The target, a bacterial DUF2188 domain-containing protein: MENSSKIHYKGWEIVPLAVPTTDGKWSASCDIERATAEGLEVFEGSTMQFVRDDEDGAIAAACEEAVRQIDNIIANPLVRLA

The starting antibody Fv: VH: QVQLQESGPGLVKPSETLSLTCTVSGFSIRLRKWHWVRQAPGKGLEWLGVINGKGTPNYNTPFTSRLTISVDTSKNQFSLKLSSVTAADTAVYYCARMVLLAFDHWGQGTLVTVSS VL: EIVLTQSPDFQSVTPKEKVTITCRASQSVVPFLHWYQQKPDQSPKLLIKHATTLESGIPSRFSGSGSGTDFTLTINSLEAEDAATYYCQQGYERPYTFGQGTKLEIK

Structure prediction before any mutation:
């Protein structure tokens, strides 16, 4: 996997994935990863899908949500304990 | 190792069609999105449009009636045609590759002058 | 369309000084704000992608910061070779747009 396939944001890596839909649109989501001493941490709660007419639009929407989730994690470090 | 190079006539008469080709080496044109951006002398950068490896284009709104972007995967090239040019279309034209919504590789640019 | 406004338009700077260039977007573009360097008669070169990520091969004196609508390119300890025009660009939505540019000169 090339480094150019990930977006670095505030110590996290955003990994977008976009796939075409059968109706000619695009569906995108992002995984959020953070490297640790033991390996790669993936935050599984960031699986929202964003459907748009074009691939770049879907990726942008998915990444905006990933940014929001990372900001929330940083602001509330116990969010995963609920 | 990825390289883009623009080619085409540097002088075009008003009302005629400006035609440019970008040759991509070191990377398959099918795998990313390919853009045209221009810069009038002494001015800023203006995005013109994009094409993917499947040949699907999208154009900046002011250019939708005059701009055609196409791809030739057998030659690893993509092209720009801009019809009905005026002096306002005089610019350096760049081809560029986009990855995760950033332009990571640019051609060297070619000046196209629209003049009688 | 998203308007990007850079400040300053022009700056004359002494070598080794810290330089700060700002880019303000008309709406949030995070993280799709990128910075380019363009030297005379050359094509733009990507410096910073996704607001904060240094492109491979770019000197570490360059850094990017900001979020939402307000972004900053910083050059710590300016070198003579950094004399150029700098552009920000948003990749958040089409049409993709650029700031008007900031020209840096060496005193």
């Amino acid at each position: 996997m090339e480094n150019s396939s990930k977006i670095h944001y505030k110590g996290w890596e955003i990994v977008p994935l976009a796939v075409p839909t059968t109706d000619g649109k695009w569906s995108a989501s992002c995984d959020i990863e953070r490297a640790t001493a033991e390996g790669l941490e993936v935050f599984e709660g960031s699986t929202m899908q964003f459907v748009r007419d074009d691939e770049d639009g879907a990726i942008a929407a998915a990444c905006e949500e990933a940014v929001r989730q990372i900001d929330n994690i940083i602001a509330n470090p116990l969010v995963r304990l609920a | 190792q990825v390289q883009l190079q623009e080619s085409g006539p540097g002088l075009v008469k008003p009302s005629e069609t400006l035609s440019l080709t970008c040759t991509v080496s070191g990377f398959s044109i099918r795998l990313r999105k390919w853009h045209w951006v221009r810069q009038a002398p002494g001015k800023g950068l203006e995005w013109l449009g994009v094409i993917n490896g499947k040949g699907t284009p999208n154009y900046n709104t002011p250019f939708t009636s005059r701009l055609t972007i196409s791809v030739d995967t057998s030659k690893n090239q993509f092209s720009l045609k801009l019809s009905s040019v005026t002096a306002a279309d005089t610019a350096v034209y760049y081809c560029a590759r986009m990855v995760l919504l950033a332009f990571d590789h640019w051609g060297q640019g070619t000046l196209v002058t629209v003049s009688s | 369309e998203i308007v990007l406004t850079q400040s300053p338009d022009f700056q004359s700077v002494t070598p080794k000084e810290k330089v700060t260039i700002t880019c303000r977007a008309s709406q949030s573009v995070v993280p799709f704000l990128h910075w380019y360097q363009q030297k005379p008669d050359q094509s733009p070169k990507l410096l910073i992608k996704h607001a904060t990520t240094l492109e491979s091969g770019i000197p570490s004196r360059f850094s990017g910061s900001g979020s939402g609508t307000d972004f900053t390119l910083t050059i710590n300890s300016l070198e003579a070779e950094d004399a150029a025009t700098y552009y920000c660009q948003q990749g958040y939505e089409r049409p993709y747009t650029f700031g008007q540019g900031t020209k840096l000169e060496i005193k």

The site combined a helical face of the target (E55, D56, A60, C63, E64, V67), strand residues I7 and Y9, and loop residues S4 to K6 and D54. Binder residues are marked HC (heavy chain) or LC (light chain) and numbered sequentially along each chain; unmarked residues are the target's. At the start, HC K33 and LC R94 formed salt bridges with the acidic stretch from D54 to D56. HC L100 lay against S4 to K6, HC L101 against the helix, and the LC loops covered I7, Y9 and the helix from A60 to V67. All structures and outcomes were computed rather than measured, each change being judged by how a predictive model rated the interface.

The first mutant, LC F32L, replaced a CDR-L1 ring that rested on I7, A60 and C63. The modelled interface improved, and this mutant became the reference, the best design so far and the base for further replacements. The leucine kept A60 and C63 and gave up I7, while LC V30 gained E64 and LC P31 traded I7 for Y9 and C63. The smaller side chain probably let the loop settle against the helix.

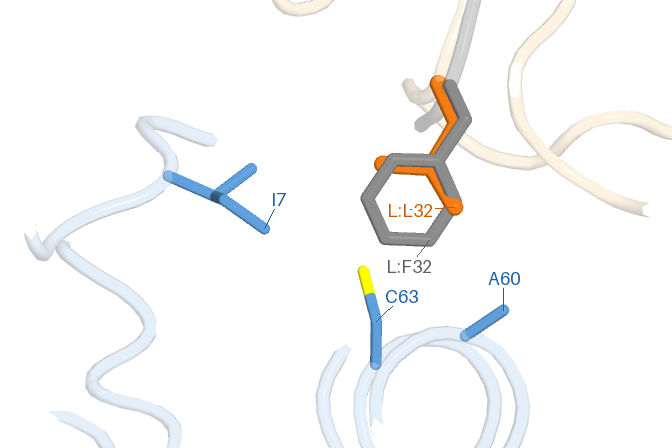
LC F32L is shown with the old side chain in gray, the new in orange, and target residues I7, A60 and C63 in blue. In every panel, a dashed line is a polar contact in that particular model; only those that persist from model to model count as bonds in the text.

HC D104H + LC V30F altered a CDR-H3 aspartate without a stable contact and a valine lying against E64. The pair underperformed in silico. LC F30 met Y9 and V67 instead, LC P31 lost Y9 and C63, and HC H104 only grazed S4. The ring may have displaced its neighbor, although neither replacement was tested alone.

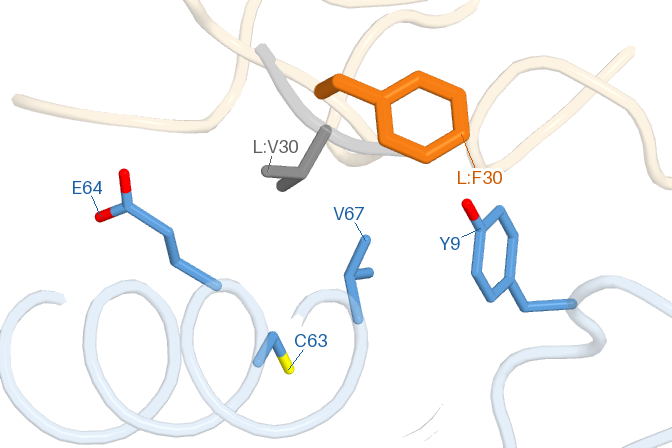
LC V30F is shown with target Y9, C63, E64 and V67.

In LC L32P + LC H50F, the leucine on A60 and C63 was exchanged together with the CDR-L2 histidine on I7. The modelled interface deteriorated sharply. The antibody could not be placed reliably, leaving no contacts to interpret. Proline may have distorted CDR-L1, or the histidine's polar ring may have been needed.

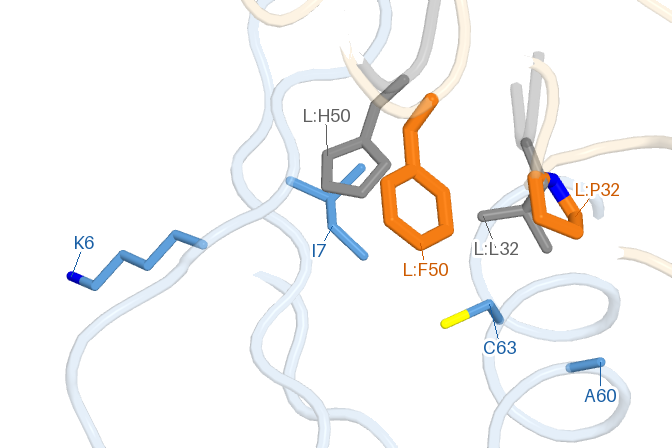
LC L32P + LC H50F appears beside target K6, I7, A60 and C63.

HC R97K + LC Y96H involved an arginine with no persistent target contact and a CDR-L3 tyrosine that brushed D56. The modelled interface was essentially unchanged, and the reference was retained. Neither new residue engaged the target, consistent with a minor direct role for both positions.

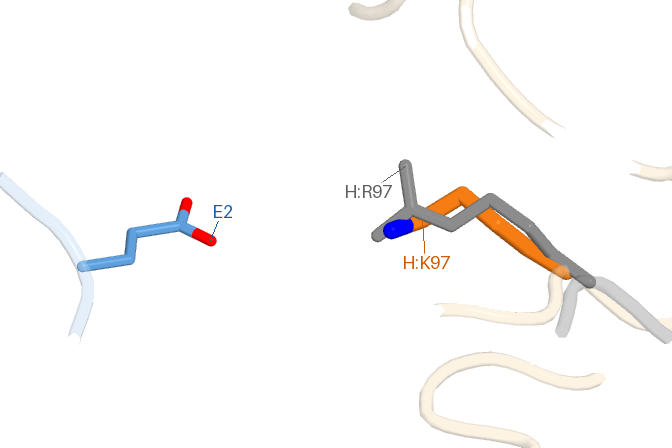
HC R97K is shown with target E2.

HC M98S + HC L100T placed small polar residues in CDR-H3, where the methionine had grazed D56 and the leucine had pressed against S5 and K6. This mutant underperformed the reference in silico. HC T100 kept S5 and hydrogen-bonded to the S4 backbone, but HC S98 made no stable contact, HC L101 lost A60, and LC R94 lost its salt bridge to D56. The hydrogen bond apparently did not offset the reduced nonpolar bulk.

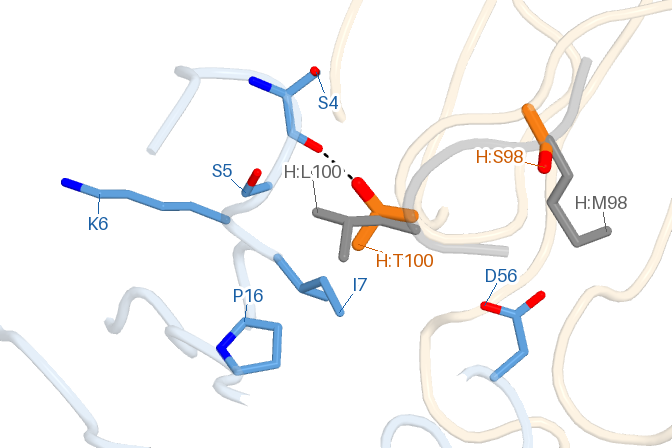
HC M98S + HC L100T is shown with target S4 to I7, P16 and D56.

HC R32K + HC L100D put a negative charge at the same leucine position, beside S5 and K6, and exchanged a CDR-H1 arginine that had no steady partner. The modelled interface deteriorated. HC D100 hydrogen-bonded to S5 but lost K6, and HC K32 scarcely reached N3. The cost of partly burying a carboxylate was a plausible cause.

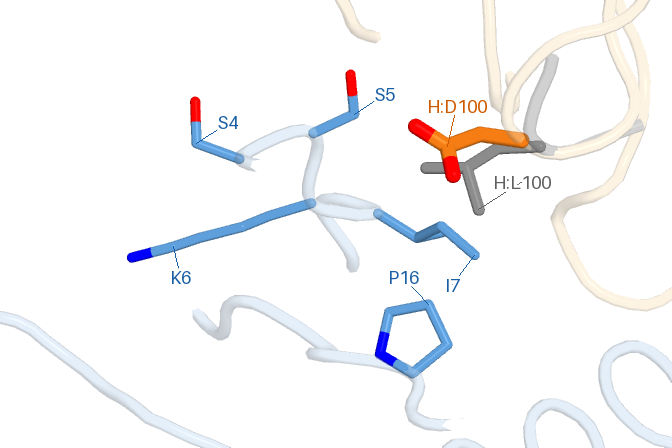
HC L100D is shown with target S4 to I7 and P16.

HC R32K + HC L100H repeated the lysine replacement, with histidine now taking the leucine's place against S5 and K6. It underperformed by a wide margin in silico and gave no dependable binding geometry. Since HC R32K was common to both mutants, histidine appeared even less suitable here than aspartate, perhaps because of its rigid ring.

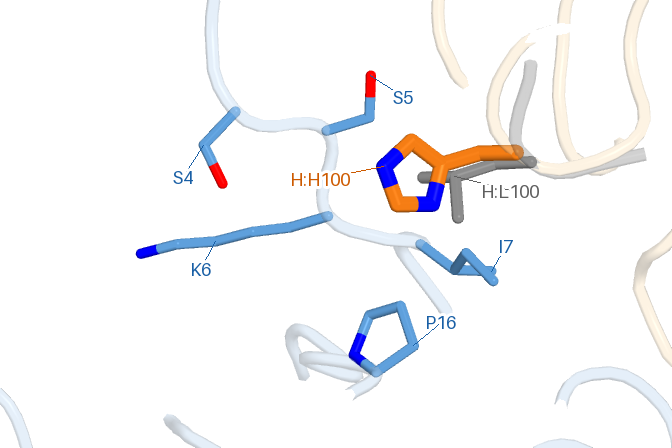
HC L100H appears beside target S4 to I7 and P16.

HC M98H + HC L101K changed the methionine at the edge of D56 and the leucine covering D56 and A60. A large deterioration of the modelled interface followed, and the antibody's placement became uncertain. Despite the nearby acidic residues, lysine may have been poorly accommodated over nonpolar A60, though the histidine could also have contributed.

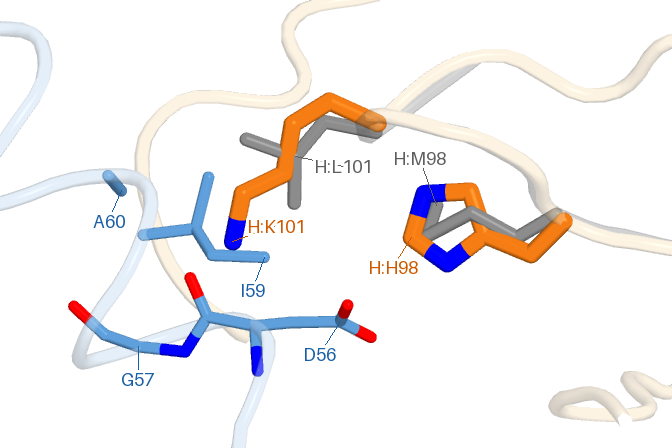
HC M98H + HC L101K, superimposed on the reference pose, is shown with target D56, G57, I59 and A60.

LC V30K introduced a positive charge where valine had contacted E64. This single replacement made the modelled interface deteriorate severely, and no trustworthy arrangement of the complex emerged. Taken with the earlier phenylalanine mutant, it suggested that the position suited a compact nonpolar residue, even next to a glutamate.

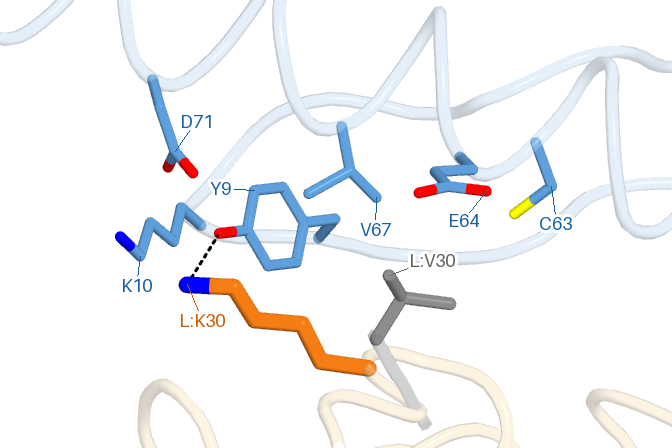
LC V30K is shown with target Y9, K10, C63, E64, V67 and D71.

LC P31L + LC Y92F replaced the proline on Y9, C63 and V67 and removed the hydroxyl from a CDR-L3 tyrosine hydrogen-bonded to E64. The mutant outperformed in silico and became the reference. LC L31 contacted I7, Y9 and V67, while LC F92 lost the hydrogen bond but lay across A60 and E64; LC L32 released C63. Better nonpolar packing at either position could have accounted for the gain.

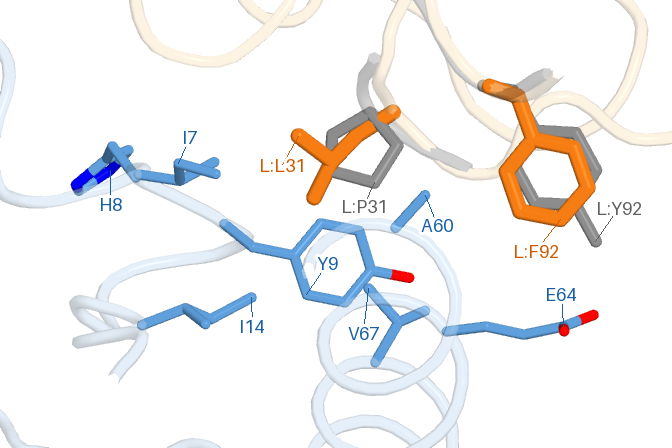
LC P31L + LC Y92F is shown with target I7 to Y9, I14, A60, E64 and V67.

HC K33R + LC R94S altered the CDR-H1 lysine paired with E55 and D56 and the CDR-L3 arginine paired with D54. In silico, the combination underperformed. HC R33 preserved the lysine's salt bridges, whereas LC S94 had no lasting contact, making the lost charge pair at D54 the likelier cause.

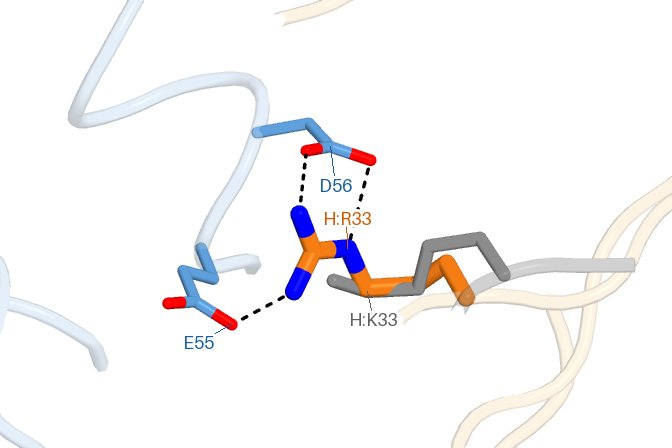
HC K33R appears beside target E55 and D56.

LC K49Y + LC H50Y substituted tyrosines for a framework lysine that skimmed N3 and for the histidine on I7. The modelled interface deteriorated greatly, with no reliable docking. Both mutants with a larger ring in place of LC H50 had thus fared poorly, suggesting limited room near I7, but each carried a second replacement.

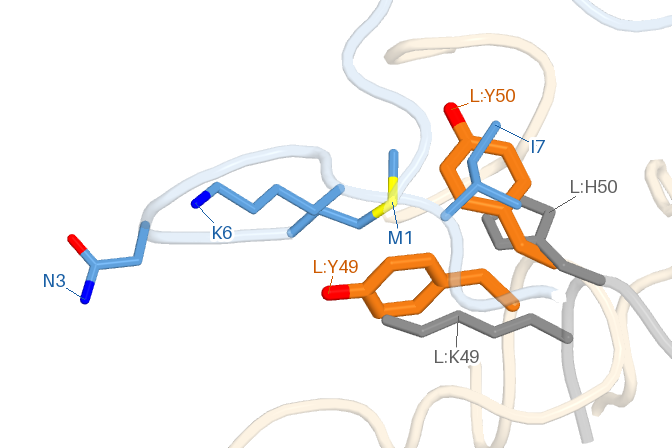
LC K49Y + LC H50Y is shown with target M1, N3, K6 and I7.

HC R32I + LC K49H replaced two basic residues near the target's N terminus, the arginine now lightly touching E2 and S4 and the lysine N3. The mutant underperformed in silico. HC I32 had no stable partner, and LC H49 rested on M1. These peripheral contacts did not clearly explain the result.

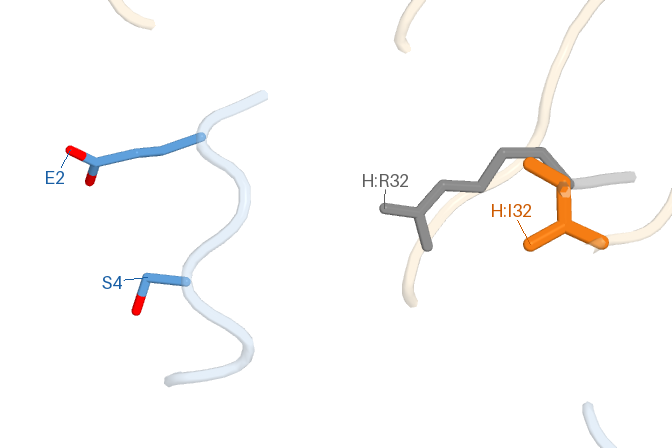
HC R32I is shown with target E2 and S4.

In HC K33N + LC F92H, the lysine bridging E55 and D56 was replaced along with the phenylalanine on A60 and E64. The result was a deterioration of the modelled interface. HC N33 hydrogen-bonded to D56 and LC H92 to E64, while HC L101 shifted from A60 to I59. Hydrogen bonds seemed a poor exchange for salt bridges and nonpolar packing, though the two effects were not separated.

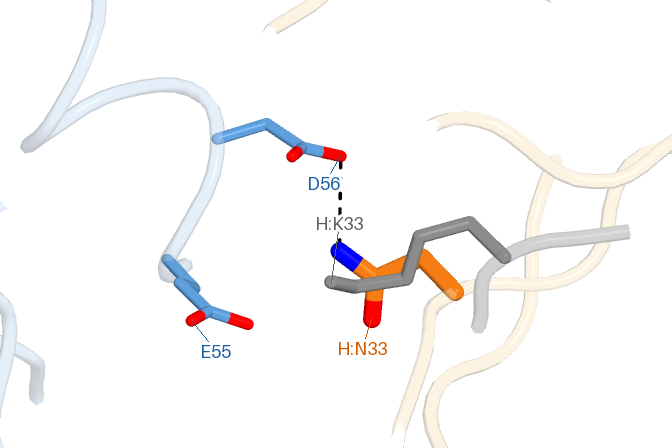
HC K33N is shown with target E55 and D56.

LC R94L exchanged only the arginine that lay against D54 and formed a salt bridge with it. It underperformed the reference in silico. The leucine hardly reached D54, and HC K33 lost its packing against D56. As with serine at this position, the missing positive charge was the probable reason.

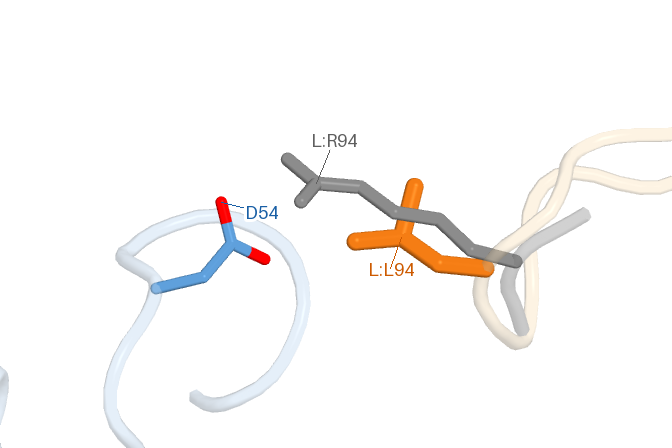
LC R94L appears beside target D54.

HC L100F enlarged the leucine that, in this reference, contacted S4 and S5. The modelled interface deteriorated steeply. The ring kept S5 and reached P16 but left S4. Since threonine, aspartate and histidine had also appeared in underperforming mutants, leucine's shape probably mattered as well as its hydrophobicity.

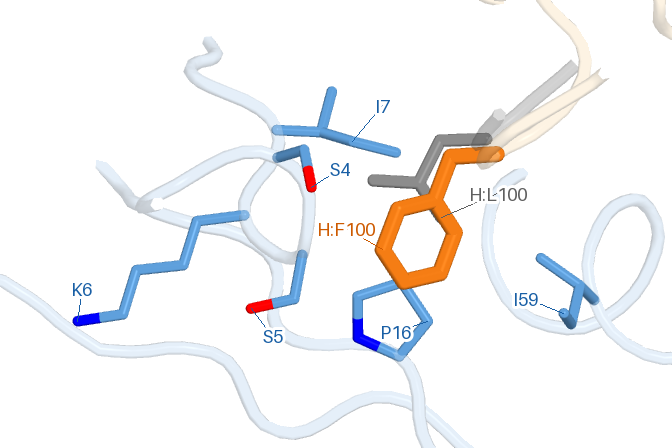
HC L100F is shown with target S4 to I7, P16 and I59.

HC M98F + LC L31P replaced the methionine that grazed D56 and restored proline where leucine had contacted I7, Y9 and V67. The modelled interface improved, making this mutant the reference. HC F98 packed against D56, LC P31 returned to Y9, C63 and V67, and LC L32 regained C63. The phenyl ring may have filled space better than methionine, serine or histidine, but its contribution was not isolated.

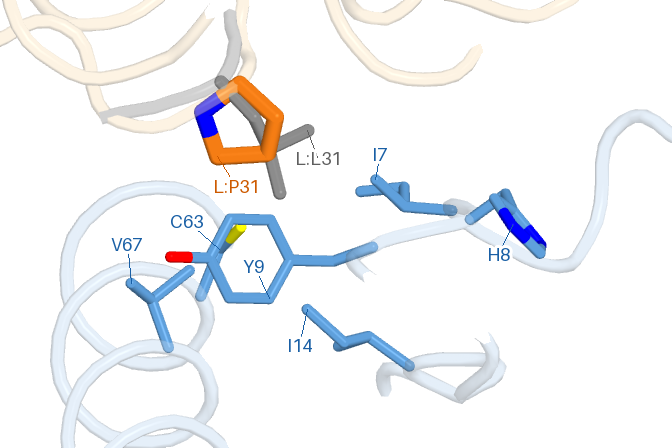
LC L31P is shown with target I7 to Y9, I14, C63 and V67.

HC S28D + LC P31I changed a CDR-H1 serine lacking any steady contact and the proline on Y9, C63 and V67. The mutant outperformed the reference in silico and succeeded it. LC I31 kept the proline's partners, HC D28 stayed unengaged, and LC R94 gained packing against D54. Isoleucine may have fitted the nonpolar patch more closely, although the similar contacts left the cause open.

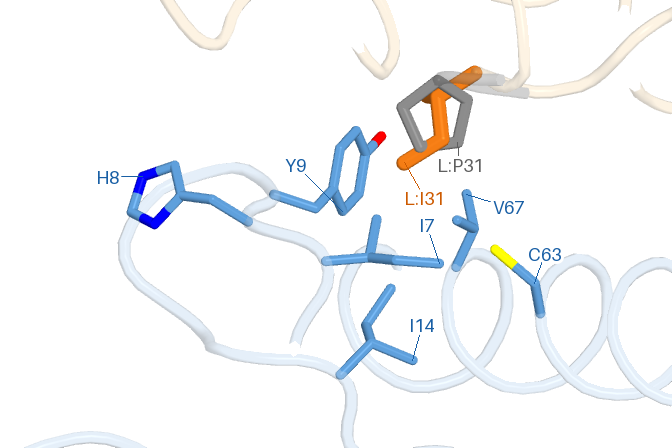
LC P31I appears beside target I7 to Y9, I14, C63 and V67.

That mutant was the best overall. It carried HC S28D + HC M98F + LC P31I + LC F32L + LC Y92F, far outperformed the starting design in silico, and had a confidently predicted interface.

Its sequence: VH: QVQLQESGPGLVKPSETLSLTCTVSGFDIRLRKWHWVRQAPGKGLEWLGVINGKGTPNYNTPFTSRLTISVDTSKNQFSLKLSSVTAADTAVYYCARFVLLAFDHWGQGTLVTVSS VL: EIVLTQSPDFQSVTPKEKVTITCRASQSVVILLHWYQQKPDQSPKLLIKHATTLESGIPSRFSGSGSGTDFTLTINSLEAEDAATYYCQQGFERPYTFGQGTKLEIK

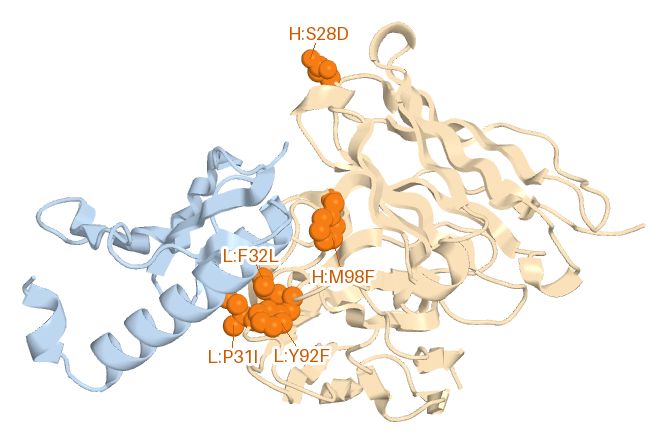
The whole final complex is shown with the target in pale blue, the binder in pale orange, and side chains that differ from the start as orange spheres.

Overall, the predictions favored positive charges facing the target's acidic stretch and closely sized nonpolar residues over most of the remaining site. HC K33 served E55 and D56, and LC R94 served D54. In CDR-H3, the preferred set was HC L100 along S4 to I7, HC L101 over D56 and A60, and HC F98 against D56. The surface formed by Y9 and the helix favored aliphatic LC V30, LC I31 and LC L32, with LC position 31 also accommodating proline or leucine. LC F92 covered A60 and E64, and LC H50 was best left in place on I7.

Single replacements argued against lysine at LC 30, leucine at LC 94, and phenylalanine at HC 100 or LC 32. With less certainty, because they came from paired replacements, the predictions also disfavored polar or charged residues at HC 98, HC 100 and HC 101, proline at LC 32, larger rings at LC 30 or LC 50, and trading the salt bridges of HC K33 or the packing of LC F92 for hydrogen bonds.